# Side-chain chemistry at a designed interface with a PIN-family toxin

The target, a putative PIN-family toxin from a gammaproteobacterial toxin-antitoxin system, presents nonpolar patches interspersed with charged side chains. A binder must cover the former while accommodating the latter. Here a 65-residue minibinder is edited stepwise, and each variant is compared with the parent sequence, the best design so far. All structures and effects on binding are a model's plausible estimates, not measurements.

Target sequence: MKAERVVIDSNVLIAALISPAGTARRVIDTVLDREIDVLLSEAVFTGLVSRLERPKFDRYREADAWNQFLSELVELAIWHEDTGVAAGVSCDADDDKFLALAAIGRADAIISGDHDLLELGSYEGIPILAPAQFLQDLRD

Starting binder: PLSPYERWGSPEERVMYRLISYLMAEDPLQPKVGLTEAQLERWRERYRDSPVGEAAEVALEDRRR

The two are predicted to dock like this:
């Protein structure tokens, strides 16, 4: 597959920070190395940051490395405004924000580790792929 | 070629994502994804030498507060 624009679920971003040798980190590195555009919206970003600042994540935060990672993501991302539509497409309202972003940004893929999103399979013709599946499809 | 189950990653990776969903949940009163303390303890032990085991430990510590 040839991908130019992707939406990356927060759970993949968190997995990349927690497990630097894992598949999720490989996705992030590949996306950046191939200059694939990462789409963001304020709703998605604000939700991510507010959760990462909770004390339960303190053991993972080495302040400069983690803040630097988030800053680079923000600088490289293509920003879209929130549609604000509560469509109820998935079982989780937070997941609806990723789907809305992918649709308005015309993403080529949504990369997620969330079982409910993966079960959906696609949204408006946009495939929803696990990190390993995305990497496999890119090699073709 | 990947089997249907392998397309979501390894069993360990799927556990990682469930733990992340648990840790990211907004529910201040109870876990959103339905993970029990016993399940978290089992994953901590099973994956004790990986980041997955560490995430399970974080979840256990968070639950005790």

## The amino-terminal segment

The first edit changes the binder's Arg7 to Glu in helix 1, where arginine rests against the target's Gln133. It seems, in the prediction, to hurt binding badly. The variant cannot be placed reliably on the target, so any role for the charge reversal remains conjecture.

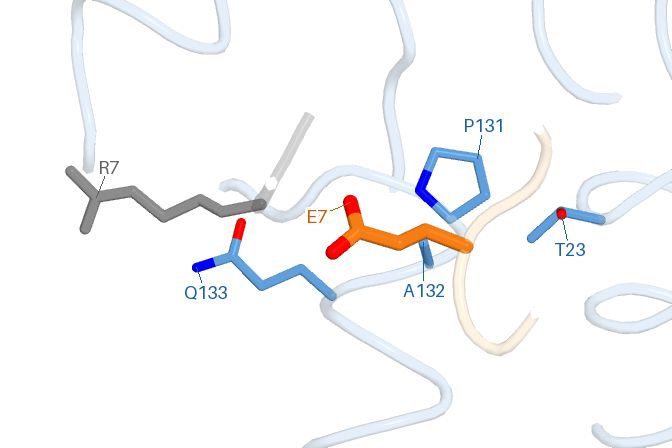
Arg7 to Glu, overlaid on the earlier pose near target Pro131, Ala132 and Gln133, with the old side chain gray, the new orange and target residues blue. In every panel, a dashed line is a polar contact in that particular model; only those that persist from model to model count as bonds in the text.

The binder's Leu2, in the terminal loop, only grazes target Gln136. Assuming the binder acquires Leu2 to Ile, the complex is predicted to be far less stable. Again no dependable pose emerges, and so marginal a contact does not explain the loss.

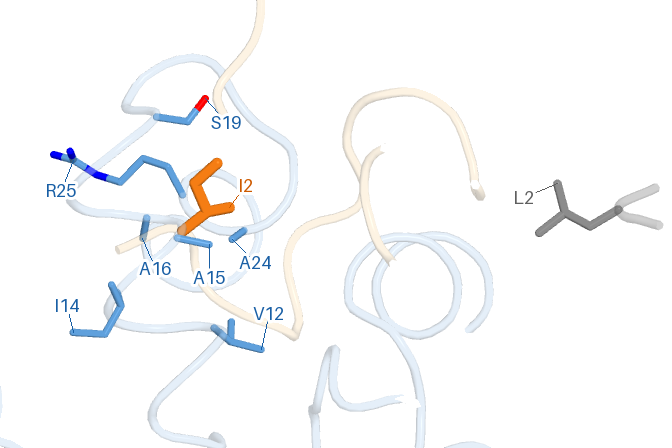
Leu2 to Ile, overlaid on the earlier pose, with target Val12, Ile14, Ala15 and Ser19.

## Along helix 4

Glu54 to Tyr replaces a binder residue that lies against target Arg59 and forms a salt bridge with it. The modelled complex is likely no different in strength from the parent's. Tyrosine contacts target Arg59 and Tyr60, so either packing compensates or the ion pair contributes little.

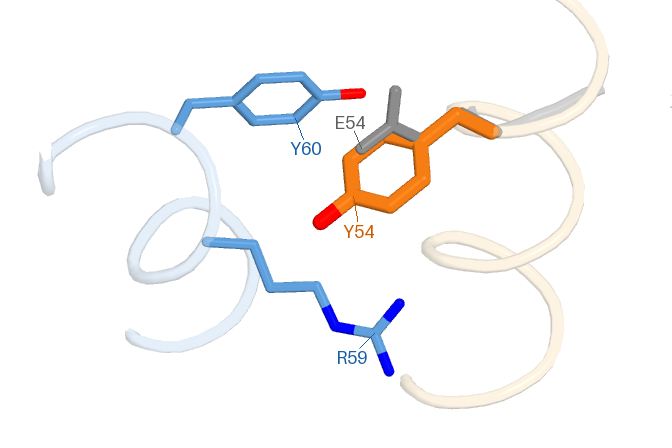
Glu54 to Tyr with target Arg59 and Tyr60.

Near the helix's end, the binder's Arg63 has no persistent target contact. With Arg63 to Phe, predicted binding comes out stronger, and the edit is kept. Phenylalanine makes no lasting contact either, but the binder's amino terminus shifts: Tyr5 replaces Trp8 against target His115 and Leu118, and Ser3 hydrogen-bonds to target Glu119. The benefit is presumably indirect.

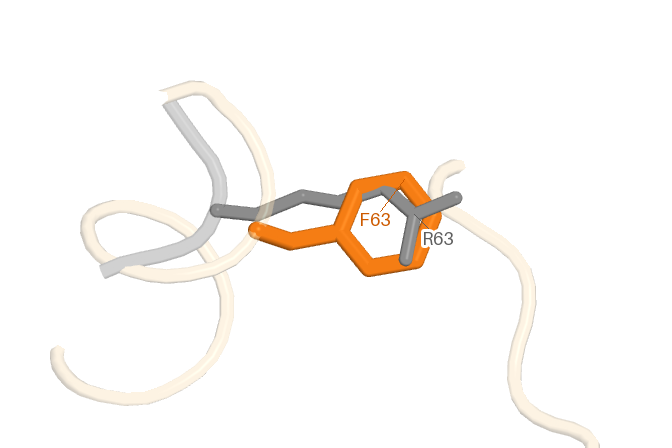
Arg63 to Phe, with no target residue close enough to draw.

Glu61 to Arg reverses a binder charge paired with target Arg59. Against the parent sequence, the computed result is a tie. The new arginine sits near a like charge, which suggests that water screens the electrostatics here.

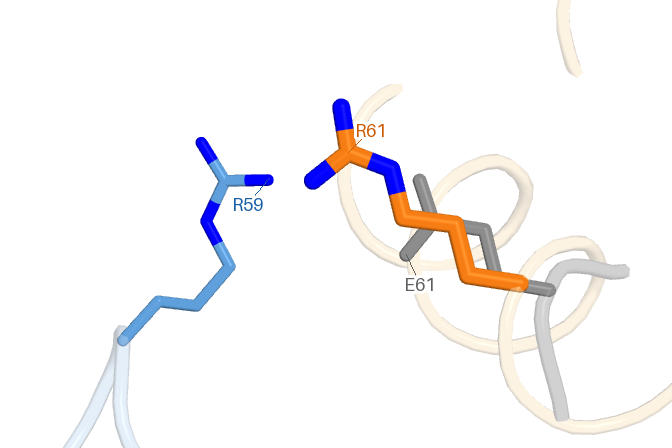
Glu61 to Arg with target Arg59.

## Helix 2 and neighbouring positions

One variant combines Pro4 to Arg with Met24 to Tyr. The binder's Pro4 brushes target Leu118 and Glu119, while its Met24 nestles against target Ile14, Arg51 and Phe57 and makes backbone hydrogen bonds to Arg51 and Arg54. Carrying both edits, the binder is expected to attach less firmly. Arg4 gains a salt bridge to target Glu119, but Trp8 displaces Tyr5 again, and Tyr24 keeps the packing while losing the bond to target Arg54. The rigid ring may fit less well than methionine, though neither edit is isolated.

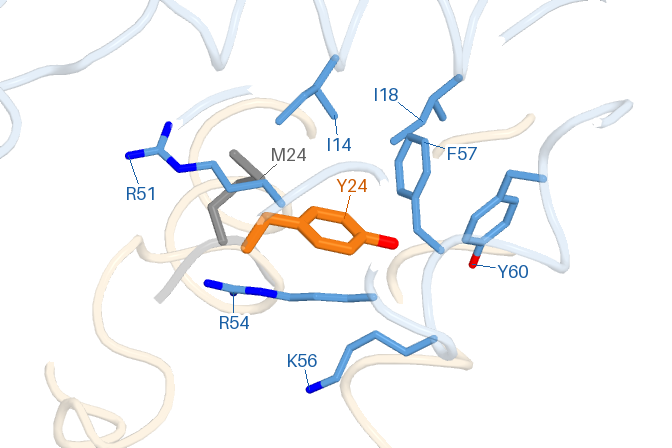
Met24 to Tyr with target Ile14, Arg51, Arg54 and Phe57.

Lys32 to Arg alters a binder loop residue paired with target Asp92. It seems not to matter for predicted binding. Arginine holds no lasting contact, implying that this salt bridge is dispensable.

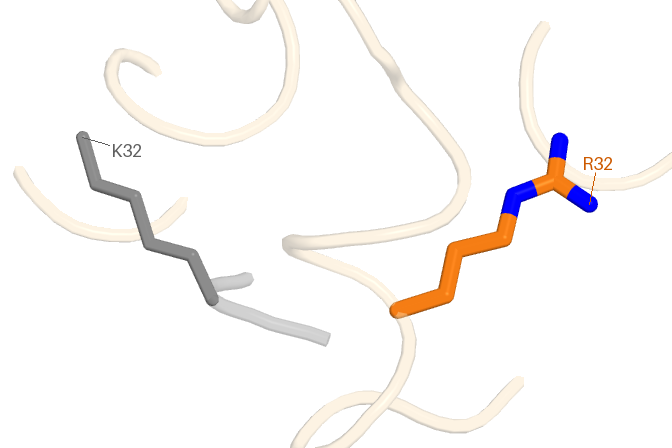
Lys32 to Arg, with the old binder overlaid on the new pose and no target residue nearby.

Lys32 to Arg is then combined with Glu26 to Asp, shortening a binder loop residue that forms salt bridges with target Arg51 and Arg54. With both, the modelled complex is about as stable as before. Arg32 again lacks a partner, while aspartate keeps the bridges, so either acid apparently reaches.

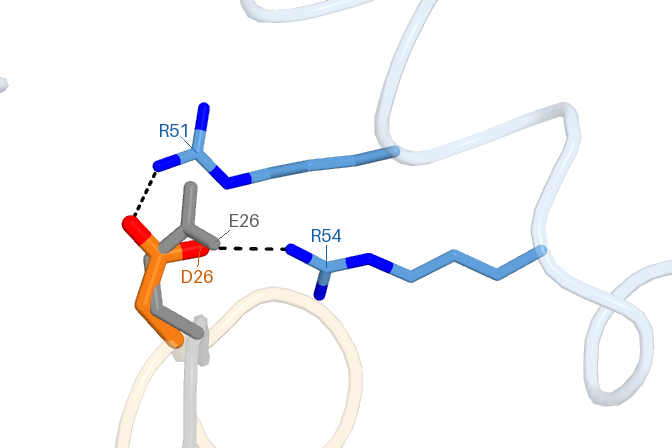
Glu26 to Asp with target Arg51 and Arg54.

## Around the target's Ile18

Ser10 to Thr accompanies Ala55 to Leu. The binder's Ser10, in a loop, has no regular partner, and its Ala55, in helix 4, just reaches target Tyr60. The predicted complex is likely tighter than the parent's, and both edits are carried forward. Thr10 stays unengaged, whereas Leu55 meets target Ile18 and Tyr60, and the binder's Met16 moves from Ile18 to Ala15. Better coverage of a nonpolar patch is a plausible cause, although the edits are not tested separately.

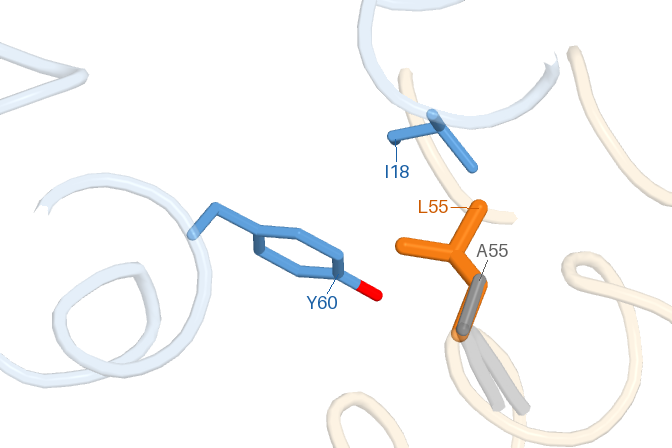
Ala55 to Leu with target Ile18 and Tyr60.

The binder's Pro51, early in helix 4, also leans on target Ile18. With Pro51 to Lys, computed binding comes out far weaker. Lysine still touches Ile18, but binder Ser21 loses its hydrogen bond to target Asn11, and binder Glu26 its bridge to target Arg54. A flexible, charged residue may suit this nonpolar spot poorly, and proline may help shape the helix start.

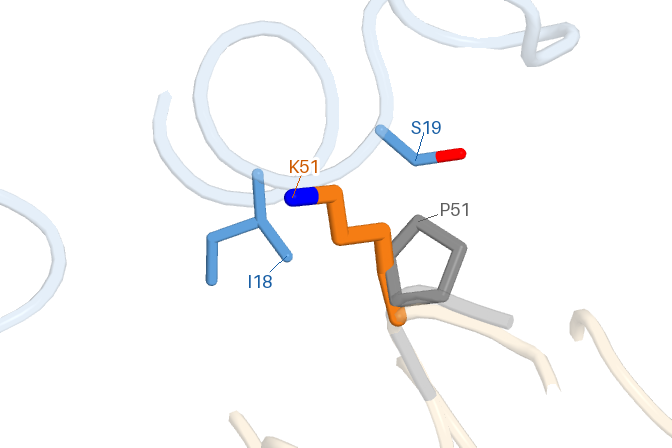
Pro51 to Lys with target Ile18 and Ser19.

## The margins of the interface

Pro4 to Phe revisits the binder's faint contact with target Leu118 and Glu119. The prediction favors neither variant nor parent sequence. The ring finds no stable partner, and binder Ser3 and Tyr5 lose their contacts while Leu2 and Glu6 engage target Gln133. This segment apparently has comparable alternative arrangements.

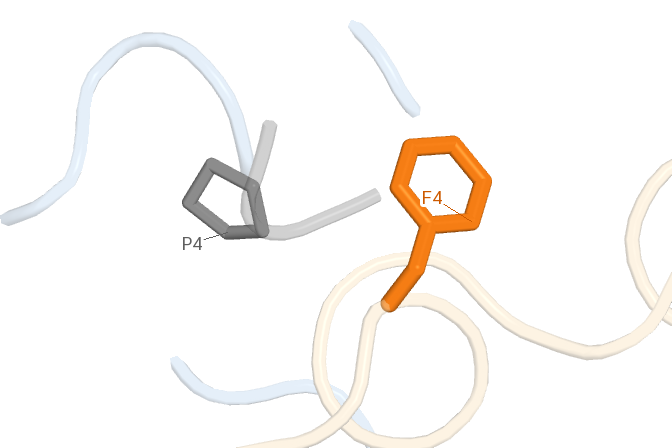
Pro4 to Phe, with the old binder overlaid on the new pose and no target residue nearby.

Just after helix 2, the binder's Ala25 hydrogen-bonds through its backbone to target Arg54. Carrying Ala25 to Trp, the binder is predicted to attach with about equal firmness. Tryptophan contacts target Ser10 and Arg51 and hydrogen-bonds to Asn11. These gains may be offset by losses, including the original backbone bond and binder Ser21's bond to Asn11.

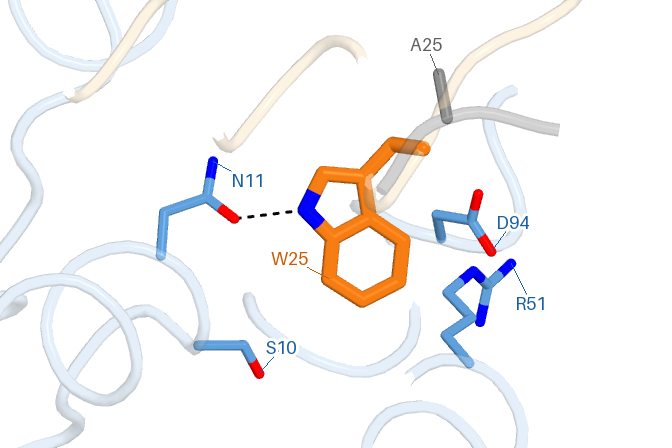
Ala25 to Trp with target Ser10, Asn11, Arg51 and Asp94.

Glu54 to Gln removes the binder charge facing target Arg59. In the model, this seems to make no difference to binding. Glutamine only skims target Arg59 and Tyr60, which suggests that the salt bridge matters little even without a ring to replace it.

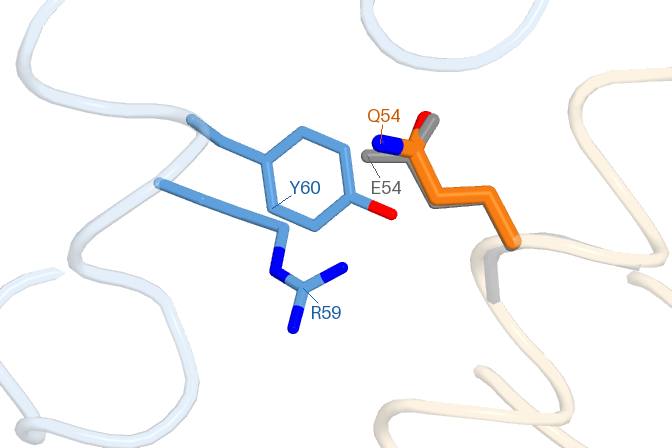
Glu54 to Gln with target Arg59 and Tyr60.

## Around the target's Leu118

The binder's Tyr5 lies against target Asp114, His115 and Leu118. Given Tyr5 to Phe, the complex is expected to remain about as stable. The ring shifts to target Leu118 and Glu119, and the hydroxyl appears unnecessary.

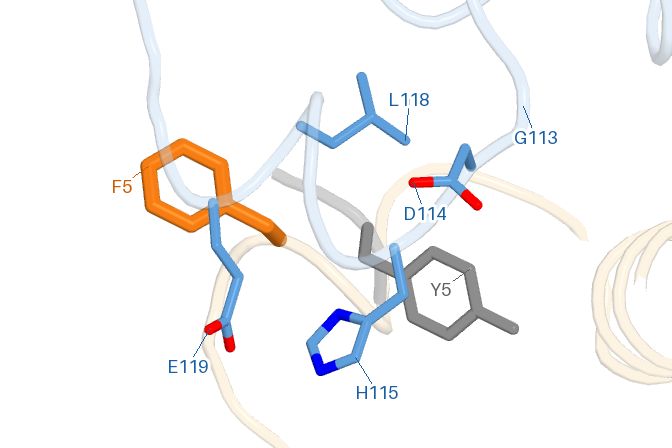
Tyr5 to Phe with target Asp114, His115, Leu118 and Glu119.

Gly9 to Phe adds a side chain in the binder loop after helix 1, where glycine makes no sustained contact. The modelled complex is likely tighter than the parent's, and the edit is retained. The ring settles against target Gly113, Leu118, Ala130 and Pro131. Burying this largely nonpolar surface probably outweighs the contacts lost elsewhere, including binder Ser3's hydrogen bond to target Glu119.

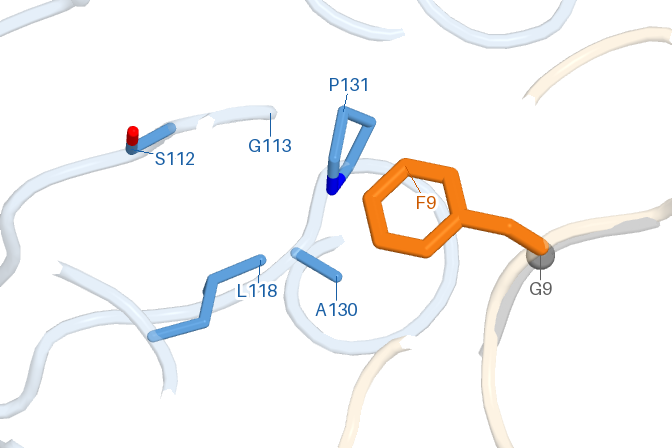
Gly9 to Phe with target Gly113, Leu118, Ala130 and Pro131.

## The loops and helix 4

Pro28 to Gly and Arg48 to Lys change binder loop residues that have no enduring target contacts. With both, predicted binding comes out about equal to the parent's. Neither replacement engages the target, and a new salt bridge from binder Asp27 to target Lys56 brings no evident net gain.

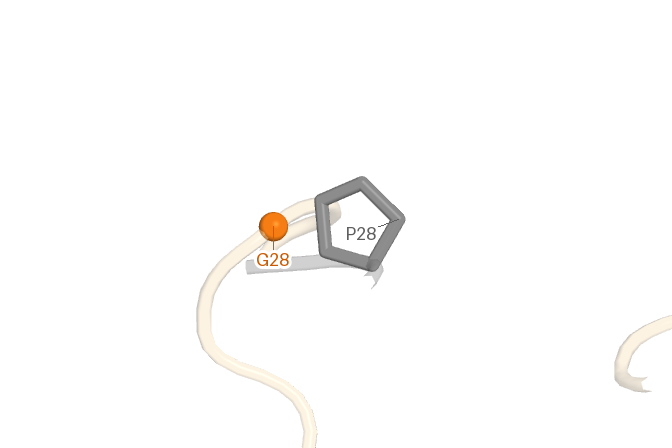
Pro28 to Gly, with no target residue close enough to draw.

Glu54 to Arg reverses the binder's charge opposite target Arg59. The computed comparison with the parent sequence is a draw. Arginine merely brushes target Tyr60. Since acidic, aromatic, amide and basic residues all fare alike, the position is probably exposed and permissive.

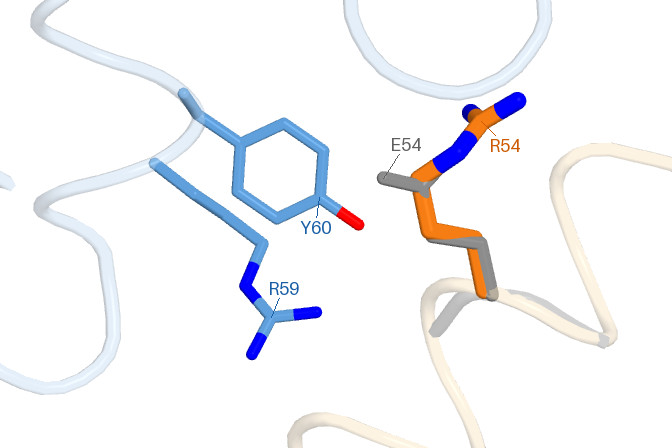
Glu54 to Arg with target Arg59 and Tyr60.

Phe9 to Tyr is paired with Leu55 to His. The binder's Phe9 covers target Gly113, Leu118, Ala130 and Pro131, and its Leu55 covers target Ile18 and Tyr60. Carrying these edits, the binder is predicted to attach far less firmly. No trustworthy pose remains. Both edits bring polar groups to nonpolar contacts, which could be costly, but their effects cannot be separated.

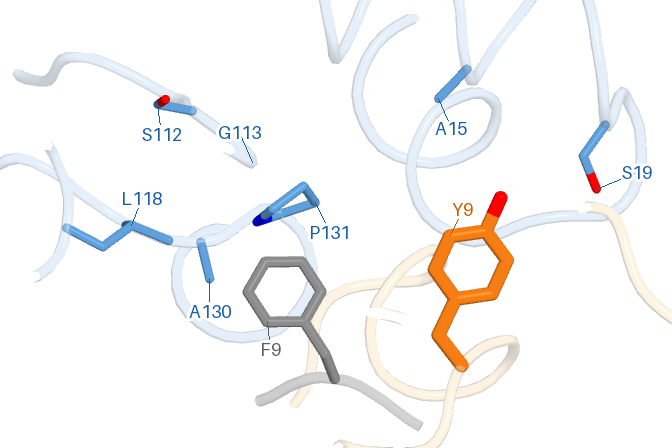
Phe9 to Tyr, overlaid on the earlier pose, with target Gly113, Leu118, Ala130 and Pro131.

## What the target asks of a binder

The best design carries Gly9 to Phe, Ser10 to Thr, Ala55 to Leu and Arg63 to Phe. It is predicted to bind far better than the starting binder, with a confidently modelled interface.

Final binder: PLSPYERWFTPEERVMYRLISYLMAEDPLQPKVGLTEAQLERWRERYRDSPVGELAEVALEDFRR

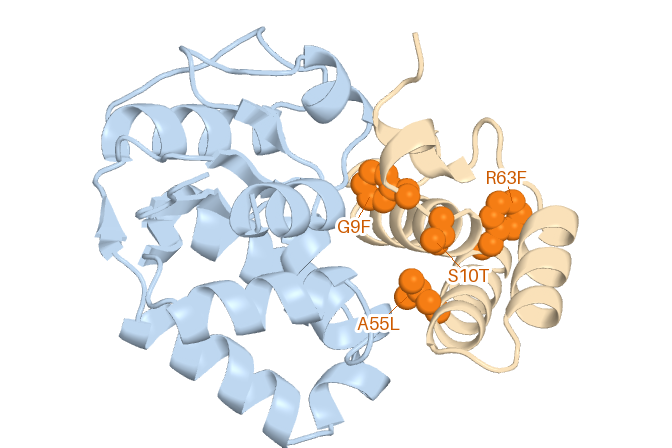
The final complex, with the target pale blue, the binder pale orange and side chains that differ from the start as orange spheres.

The predictions favor nonpolar side chains over the target's nonpolar patches: Phe9 against target Leu118, Ala130 and Pro131, and Pro51 and Leu55 around target Ile18, Ser19 and Tyr60. Between them, the binder's Met16, Tyr17, Ile20, Leu23 and Met24 cover target Asn11, Ile14, Ala15 and Phe57, while the backbone at positions 23 to 25 hydrogen-bonds to target Arg51, Arg54 and Lys56. Most of this helix is untested, so its importance is inferred from contacts.

The salt bridges from binder positions 32, 54 and 61 appear expendable, and position 26 accepts either acid. The predictions favor keeping Leu2, Arg7 and Phe63, although contacts do not explain why. They argue against lysine at binder position 51, against Arg4 combined with Tyr24, and against making positions 9 and 55 more polar together.